Biochemist: The target is the molybdopterin synthase sulfur carrier subunit from Loigolactobacillus: MFTVKLFAVLAEQVAQNEVQLPLKTPITAATVKQAMAKKFPQTTPVLTDCLVAVNQTFVTDESFQPEEVREVALIPPVSGG

The starting antibody Fv is: VH: QVQLQESGPGLVKPSETLSLTCTVSGFTSEFEAVHWVRQAPGKGLEWLGVIFVIGIHGYNTPFTSRLTISVDTSKNQFSLKLSSVTAADTAVYYCARHEGSGNFHWGQGTLVTVSS VL: EIVLTQSPDFQSVTPKEKVTITCRASQSVSNHLHWYQQKPDQSPKLLIKHATTLVSGIPSRFSGSGSGTDFTLTINSLEAEDAATYYCQQLFGLPLTFGQGTKLEIK

Predicted structure:
Amino acid sequence: MFTVKLFAVLAEQVAQNEVQLPLKTPITAATVKQAMAKKFPQTTPVLTDCLVAVNQTFVTDESFQPEEVREVALIPPVSGG
Amino acid sequence: QVQLQESGPGLVKPSETLSLTCTVSGFTSEFEAVHWVRQAPGKGLEWLGVIFVIGIHGYNTPFTSRLTISVDTSKNQFSLKLSSVTAADTAVYYCARHEGSGNFHWGQGTLVTVSS
Amino acid sequence: EIVLTQSPDFQSVTPKEKVTITCRASQSVSNHLHWYQQKPDQSPKLLIKHATTLVSGIPSRFSGSGSGTDFTLTINSLEAEDAATYYCQQLFGLPLTFGQGTKLEIK
Repeated sequence: MFTVKLFAVLAEQVAQNEVQLPLKTPITAATVKQAMAKKFPQTTPVLTDCLVAVNQTFVTDESFQPEEVREVALIPPVSGG
Repeated sequence: QVQLQESGPGLVKPSETLSLTCTVSGFTSEFEAVHWVRQAPGKGLEWLGVIFVIGIHGYNTPFTSRLTISVDTSKNQFSLKLSSVTAADTAVYYCARHEGSGNFHWGQGTLVTVSS
Repeated sequence: EIVLTQSPDFQSVTPKEKVTITCRASQSVSNHLHWYQQKPDQSPKLLIKHATTLVSGIPSRFSGSGSGTDFTLTINSLEAEDAATYYCQQLFGLPLTFGQGTKLEIK
């Protein structure tokens, strides 16, 4: 189980600033979004456009082992849209 | 009204580190960010990276080993360091404030020349 | 990395004509596309945000259309001060990327 920080519309949709997600090894931007959509299906439309940060750095295709991950965040679109 | 000002040395020697600062005021949201963009003389725009007010950041792939972007919110100051510079790093460097509304406000830019 | 390809690279245009500049993305960027104008020795100026939204203070002769992969900037009746280089920028994914630019000159 990993703590995933939520911001803006995501935090509003689940009424929480953080959630616990079961993340599969290897941890990637895609698997974080998949776990979020599975636990909170109402977030799925917004998740398509969200960015993922691991350890305060935005990630794209990188993969991580669980011991490498200190924090995870889901950031709604940078464009503000 | 100009809310952004880049500053730093205009001339940097090859192999040294280019250091720039951008002073930005009046952030209203944790989703605001500062982007760094450069433009070589006569060339197009090249995105270098972004840092959000909350510290989350990302870099363009060619720069991941040489670039550091940071923020000091107590000083309203954003910093860029680019190590191991060559003549290819000669450019006008811009900082740009990205507001939660989607608006971008660009600084005036500062020319950095890499030369012996 | 999402590549943006603008067309044309250069266009010489008569005042009061309609000008169309296209931007094609290598993958869908939804509506996360901005258009900029840049005049010589000046910073880029945001014209259109989110593909279609005219920024406050920009003349109404500018408009944007499209979504997904195909985007268009239109200048409906070109004025002399519109001579500039125009860029599209995608904000869908990192790294953020720009098109190569379209230079407009006045005949």

Structural biologist: All structures and binding outcomes here are computed, and none has been checked by experiment.

Biochemist: Numbering each chain sequentially, what does heavy G58L do? That CDR-H2 glycine only grazes target F58.

Structural biologist: It is predicted to diminish binding. The mutant has no reliable modelled pose, so I can only infer that leucine crowds the site or strains the loop.

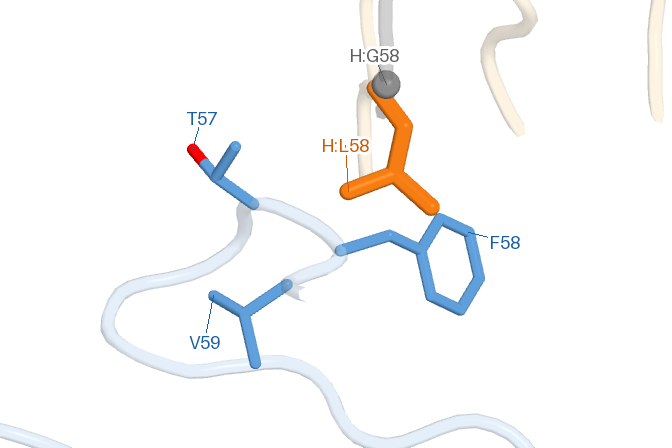
Heavy G58L overlaid on the earlier pose, with the old residue gray, the new one orange, and target T57, F58 and V59 blue. Each close-up shows one of several predicted models, with close polar atoms joined by dashes; the discussion ignores those that don't recur across predictions.

Biochemist: What about light G93F, at a CDR-L3 glycine with no consistent target contact?

Structural biologist: Computed binding goes down, and the complex becomes uncertain. The loop may need glycine's small size or flexibility even without a contact.

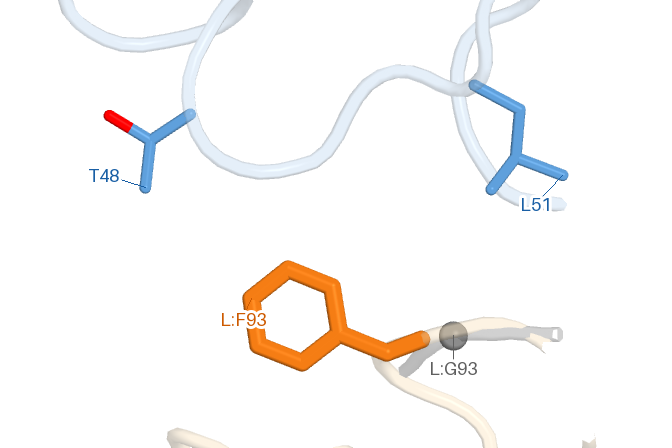
Light G93F with target T48 and L51.

Biochemist: Heavy H98 in CDR-H3 lies against target V78 and S79 and hydrogen-bonds to the V78 backbone. How does H98E fare?

Structural biologist: Predicted binding is about level, so histidine stays. Glutamate makes no lasting contact, suggesting that histidine's contacts contribute little.

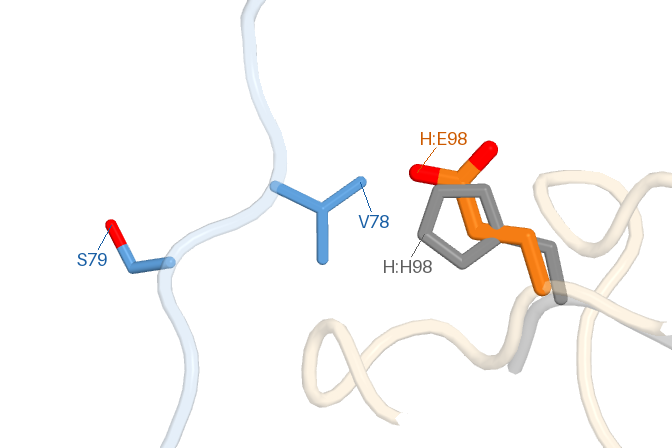
Heavy H98E with target V78 and S79.

Biochemist: Back at the glycine that grazes target F58, what does heavy G58D give?

Structural biologist: A predicted loss, without a dependable pose. Both a greasy and a charged replacement do worse, so the position probably favors glycine itself.

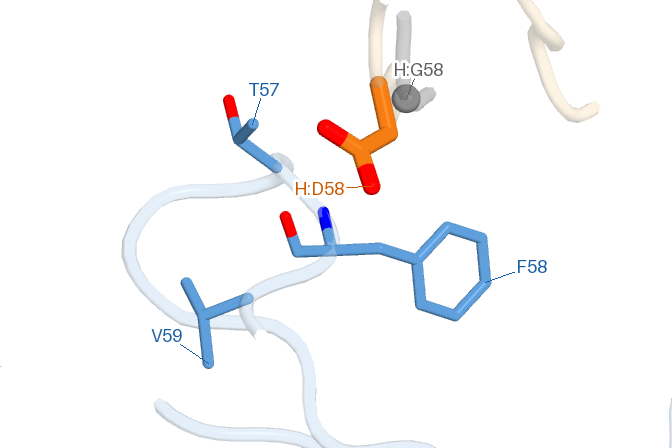
Heavy G58D overlaid on the earlier pose, with target T57, F58 and V59.

Biochemist: Heavy I56 in CDR-H2 nestles among target A53, Q56, F58 and I75. What happens with I56L?

Structural biologist: Computed binding goes down, and no convincing pose emerges. Leucine is similarly hydrophobic but branches farther from the backbone, so shape likely matters in this patch.

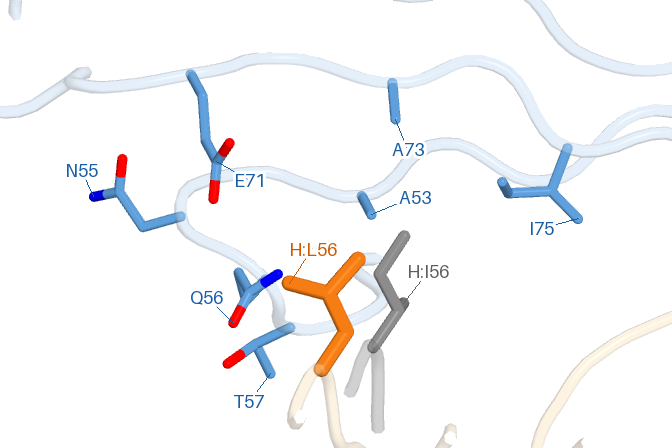
Heavy I56L overlaid on the earlier pose, with target residues including A53, Q56 and I75.

Biochemist: Light F92 in CDR-L3 rests against target D49. And F92K?

Structural biologist: That swap is predicted to boost binding, and the mutant becomes the working design. Lysine forms a salt bridge with D49, plausibly suiting the carboxylate better than a nonpolar ring does. Elsewhere, heavy F31 picks up target I75 and P76.

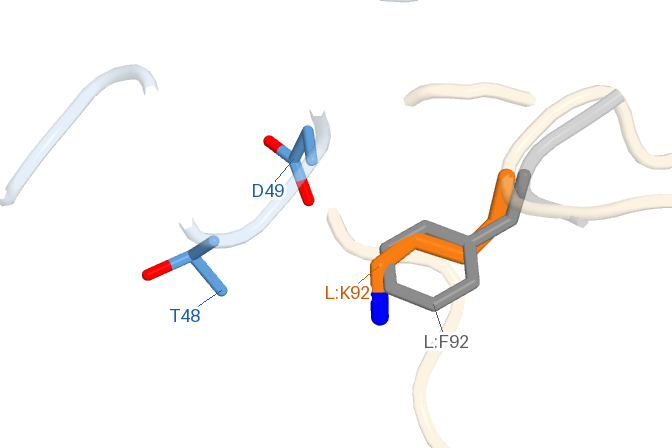
Light F92K with target T48 and D49.

Biochemist: Heavy H57 in CDR-H2 pairs its backbone with those of target Q56 and F58, while its side chain hydrogen-bonds to target T57 and the Q56 backbone. What does H57K do?

Structural biologist: Computed binding hardly moves, and the swap is not kept. The backbone pairing survives, while the side-chain bonds disappear, as does the contact between heavy V50 and target F58. The backbone seems to matter more here.

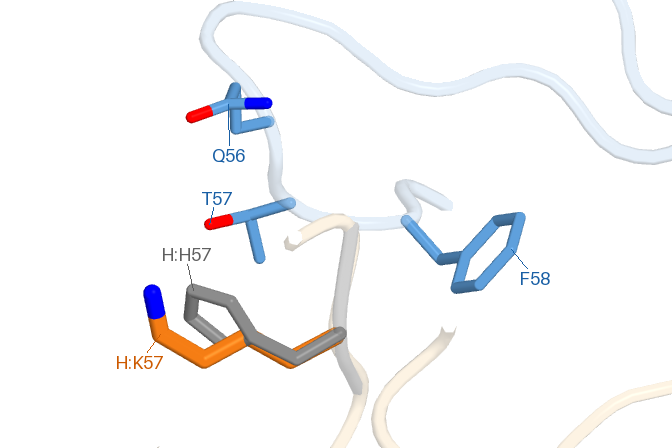
Heavy H57K with target Q56, T57 and F58.

Biochemist: And light K92H, at the lysine now bridging to target D49?

Structural biologist: It is a predicted loss. Histidine only brushes D49, and light H32 loses its hydrogen bonds to target D49 and S79. Shorter and mostly neutral, histidine probably cannot replace lysine's reach and charge.

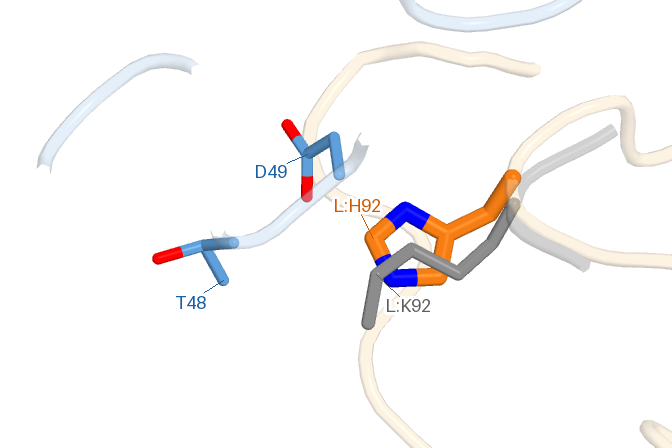
Light K92H with target T48 and D49.

Biochemist: How about heavy H57F, at the histidine bonded to target Q56, T57 and F58?

Structural biologist: Computed binding goes down. Phenylalanine keeps only the backbone pairing, but so does lysine, so those bonds don't explain the difference. Perhaps this spot prefers a polar side chain.

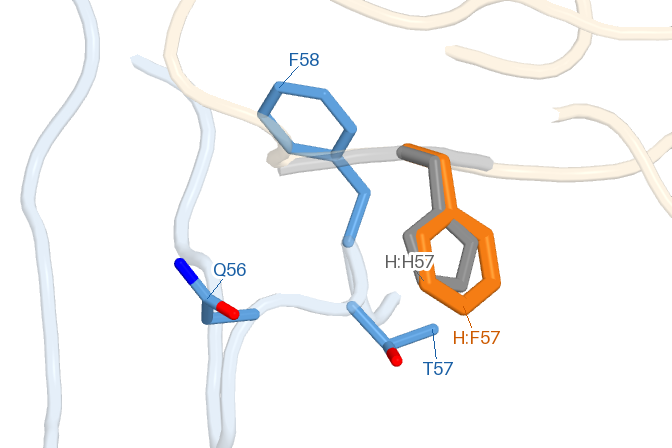
Heavy H57F with target Q56, T57 and F58.

Biochemist: Light L91 in CDR-L3 sits against target S79. What comes of L91F?

Structural biologist: The swap is predicted to diminish binding. There is no trustworthy pose to inspect, but the larger, rigid ring may not fit beside that target loop.

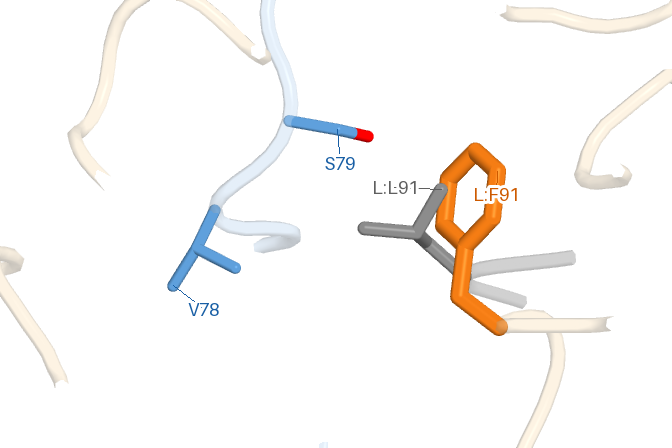
Light L91F with target V78 and S79.

Biochemist: Heavy F52 in CDR-H2 contacts target F58 and I75. What does F52Y bring?

Structural biologist: A predicted gain, which carries into the working design. Tyrosine keeps both contacts, and heavy F104 and light L91 now meet target V78. Meanwhile, heavy F31 loses target I75 and P76, and light H32 loses target P77. The hydroxyl shows no hydrogen bond to the target, so the benefit may come from a shift in how the antibody sits.

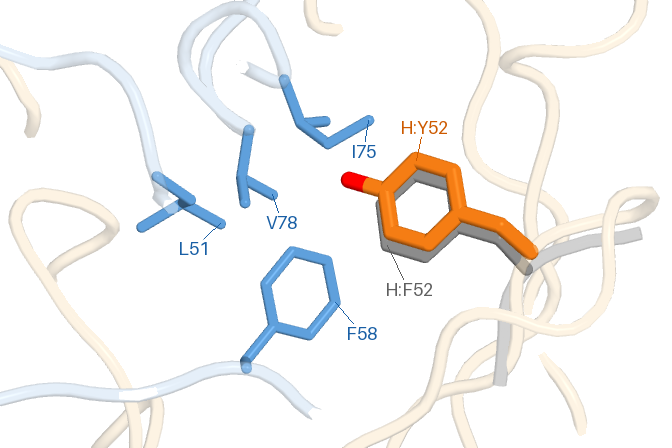
Heavy F52Y with target L51, F58, I75 and V78.

Biochemist: With that tyrosine against target F58 and I75, how does heavy Y52Q compare?

Structural biologist: Computed binding goes down sharply. Glutamine keeps F58 but loses I75. Heavy I54 also loses its backbone hydrogen bond to target Q56, heavy F104 leaves target V78, and light H32 no longer lies against target S79. An aromatic ring here likely fills the hydrophobic patch and steadies the wider interface.

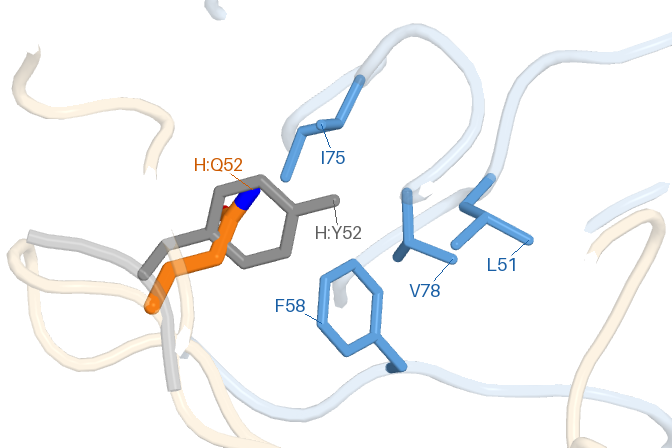
Heavy Y52Q with target L51, F58, I75 and V78.

Biochemist: Heavy F31 in CDR-H1 currently touches target A8. What about F31L?

Structural biologist: Computed binding goes up, making this mutant the working design. Leucine trades A8 for target F7, I75 and P76, and heavy G102 gains a backbone-to-backbone hydrogen bond with target S79. The smaller side chain may settle more easily into that nonpolar cluster.

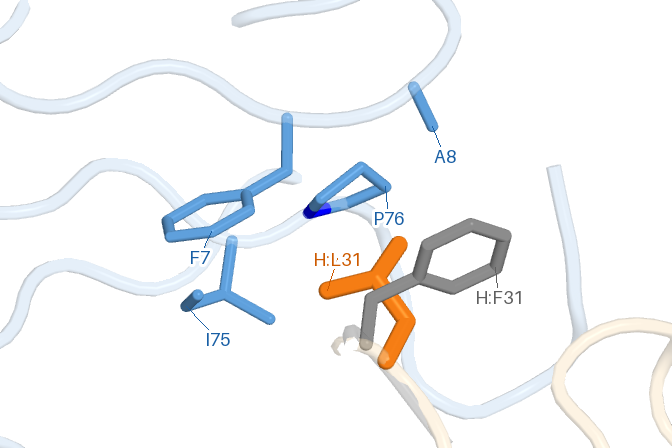
Heavy F31L with target F7, A8, I75 and P76.

Biochemist: Heavy H98 still touches target V78 and bonds to its backbone. What does H98Q change?

Structural biologist: Predicted binding is much the same, so the working design stands. Glutamine keeps the contact without the hydrogen bond, again suggesting that the bond is dispensable.

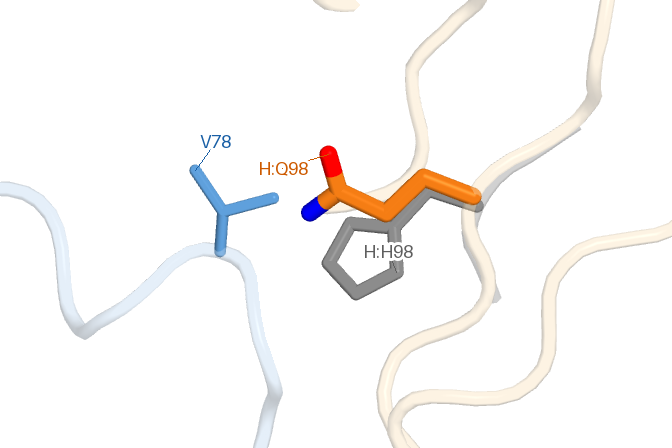
Heavy H98Q with target V78.

Biochemist: Light L96 in CDR-L3 just skims target V78. And L96F?

Structural biologist: There is no clear change in computed binding, and leucine stays. The ring skims target L51 instead. Heavy G100 gains a backbone pairing with target S79, and light K92 bonds to the backbone of target T48. However, heavy H98 loses its bond to target V78 and light H32 lets go of S79, so the changes may cancel.

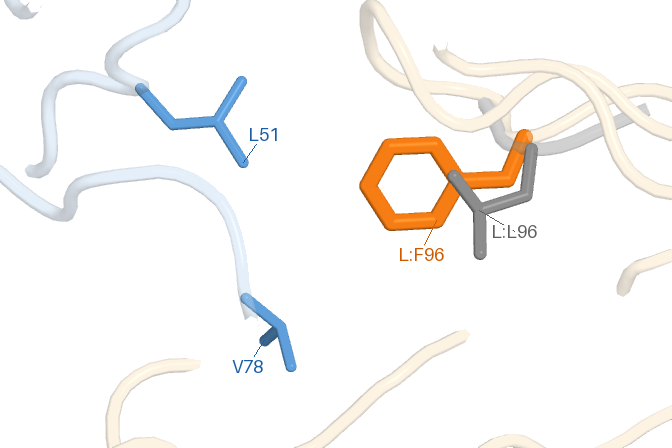
Light L96F with target L51 and V78.

Biochemist: In this working design, heavy H57 still bonds to target Q56, T57 and F58. How does H57K fare here?

Structural biologist: Computed binding again holds about steady, and histidine is retained. Lysine preserves just the backbone pairing, which appears sufficient when the side chain is polar.

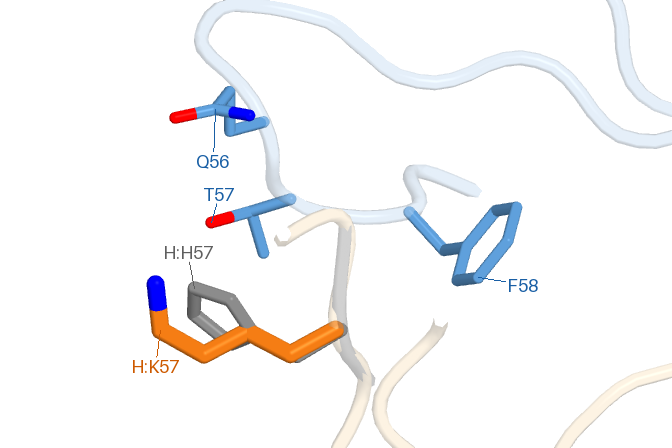
Heavy H57K with target Q56, T57 and F58.

Biochemist: Which design comes out best overall?

Structural biologist: The one with heavy F31L + heavy F52Y + light F92K, a large predicted gain over the start: VH: QVQLQESGPGLVKPSETLSLTCTVSGFTSELEAVHWVRQAPGKGLEWLGVIYVIGIHGYNTPFTSRLTISVDTSKNQFSLKLSSVTAADTAVYYCARHEGSGNFHWGQGTLVTVSS VL: EIVLTQSPDFQSVTPKEKVTITCRASQSVSNHLHWYQQKPDQSPKLLIKHATTLVSGIPSRFSGSGSGTDFTLTINSLEAEDAATYYCQQLKGLPLTFGQGTKLEIK

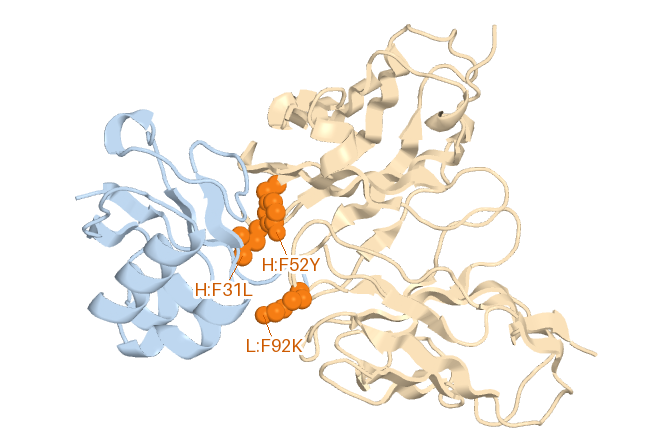
The whole final complex, with the target pale blue, the binder pale orange, and the side chains that differ from the start as orange spheres.

Biochemist: So what does this target want from a binder?

Structural biologist: The predictions favor well-fitted hydrophobic side chains around target F7, F58 and I75. That means leucine at heavy 31, isoleucine at heavy 56 and an aromatic ring at heavy 52, preferably tyrosine. They also favor a long, positive side chain at light 92 facing target D49, and histidine or lysine at heavy 57, whose backbone pairs with target Q56 and F58.

Target V78 and S79 are held by CDR-H3 and light H32, H34, H50 and L91, though heavy 98 tolerates glutamate or glutamine. The predictions argue against replacing glycine at heavy 58, and against leucine at heavy 56, histidine at light 92, or phenylalanine at heavy 57, light 91 or light 93. Most strongly, they disfavor trading the ring at heavy 52 for glutamine.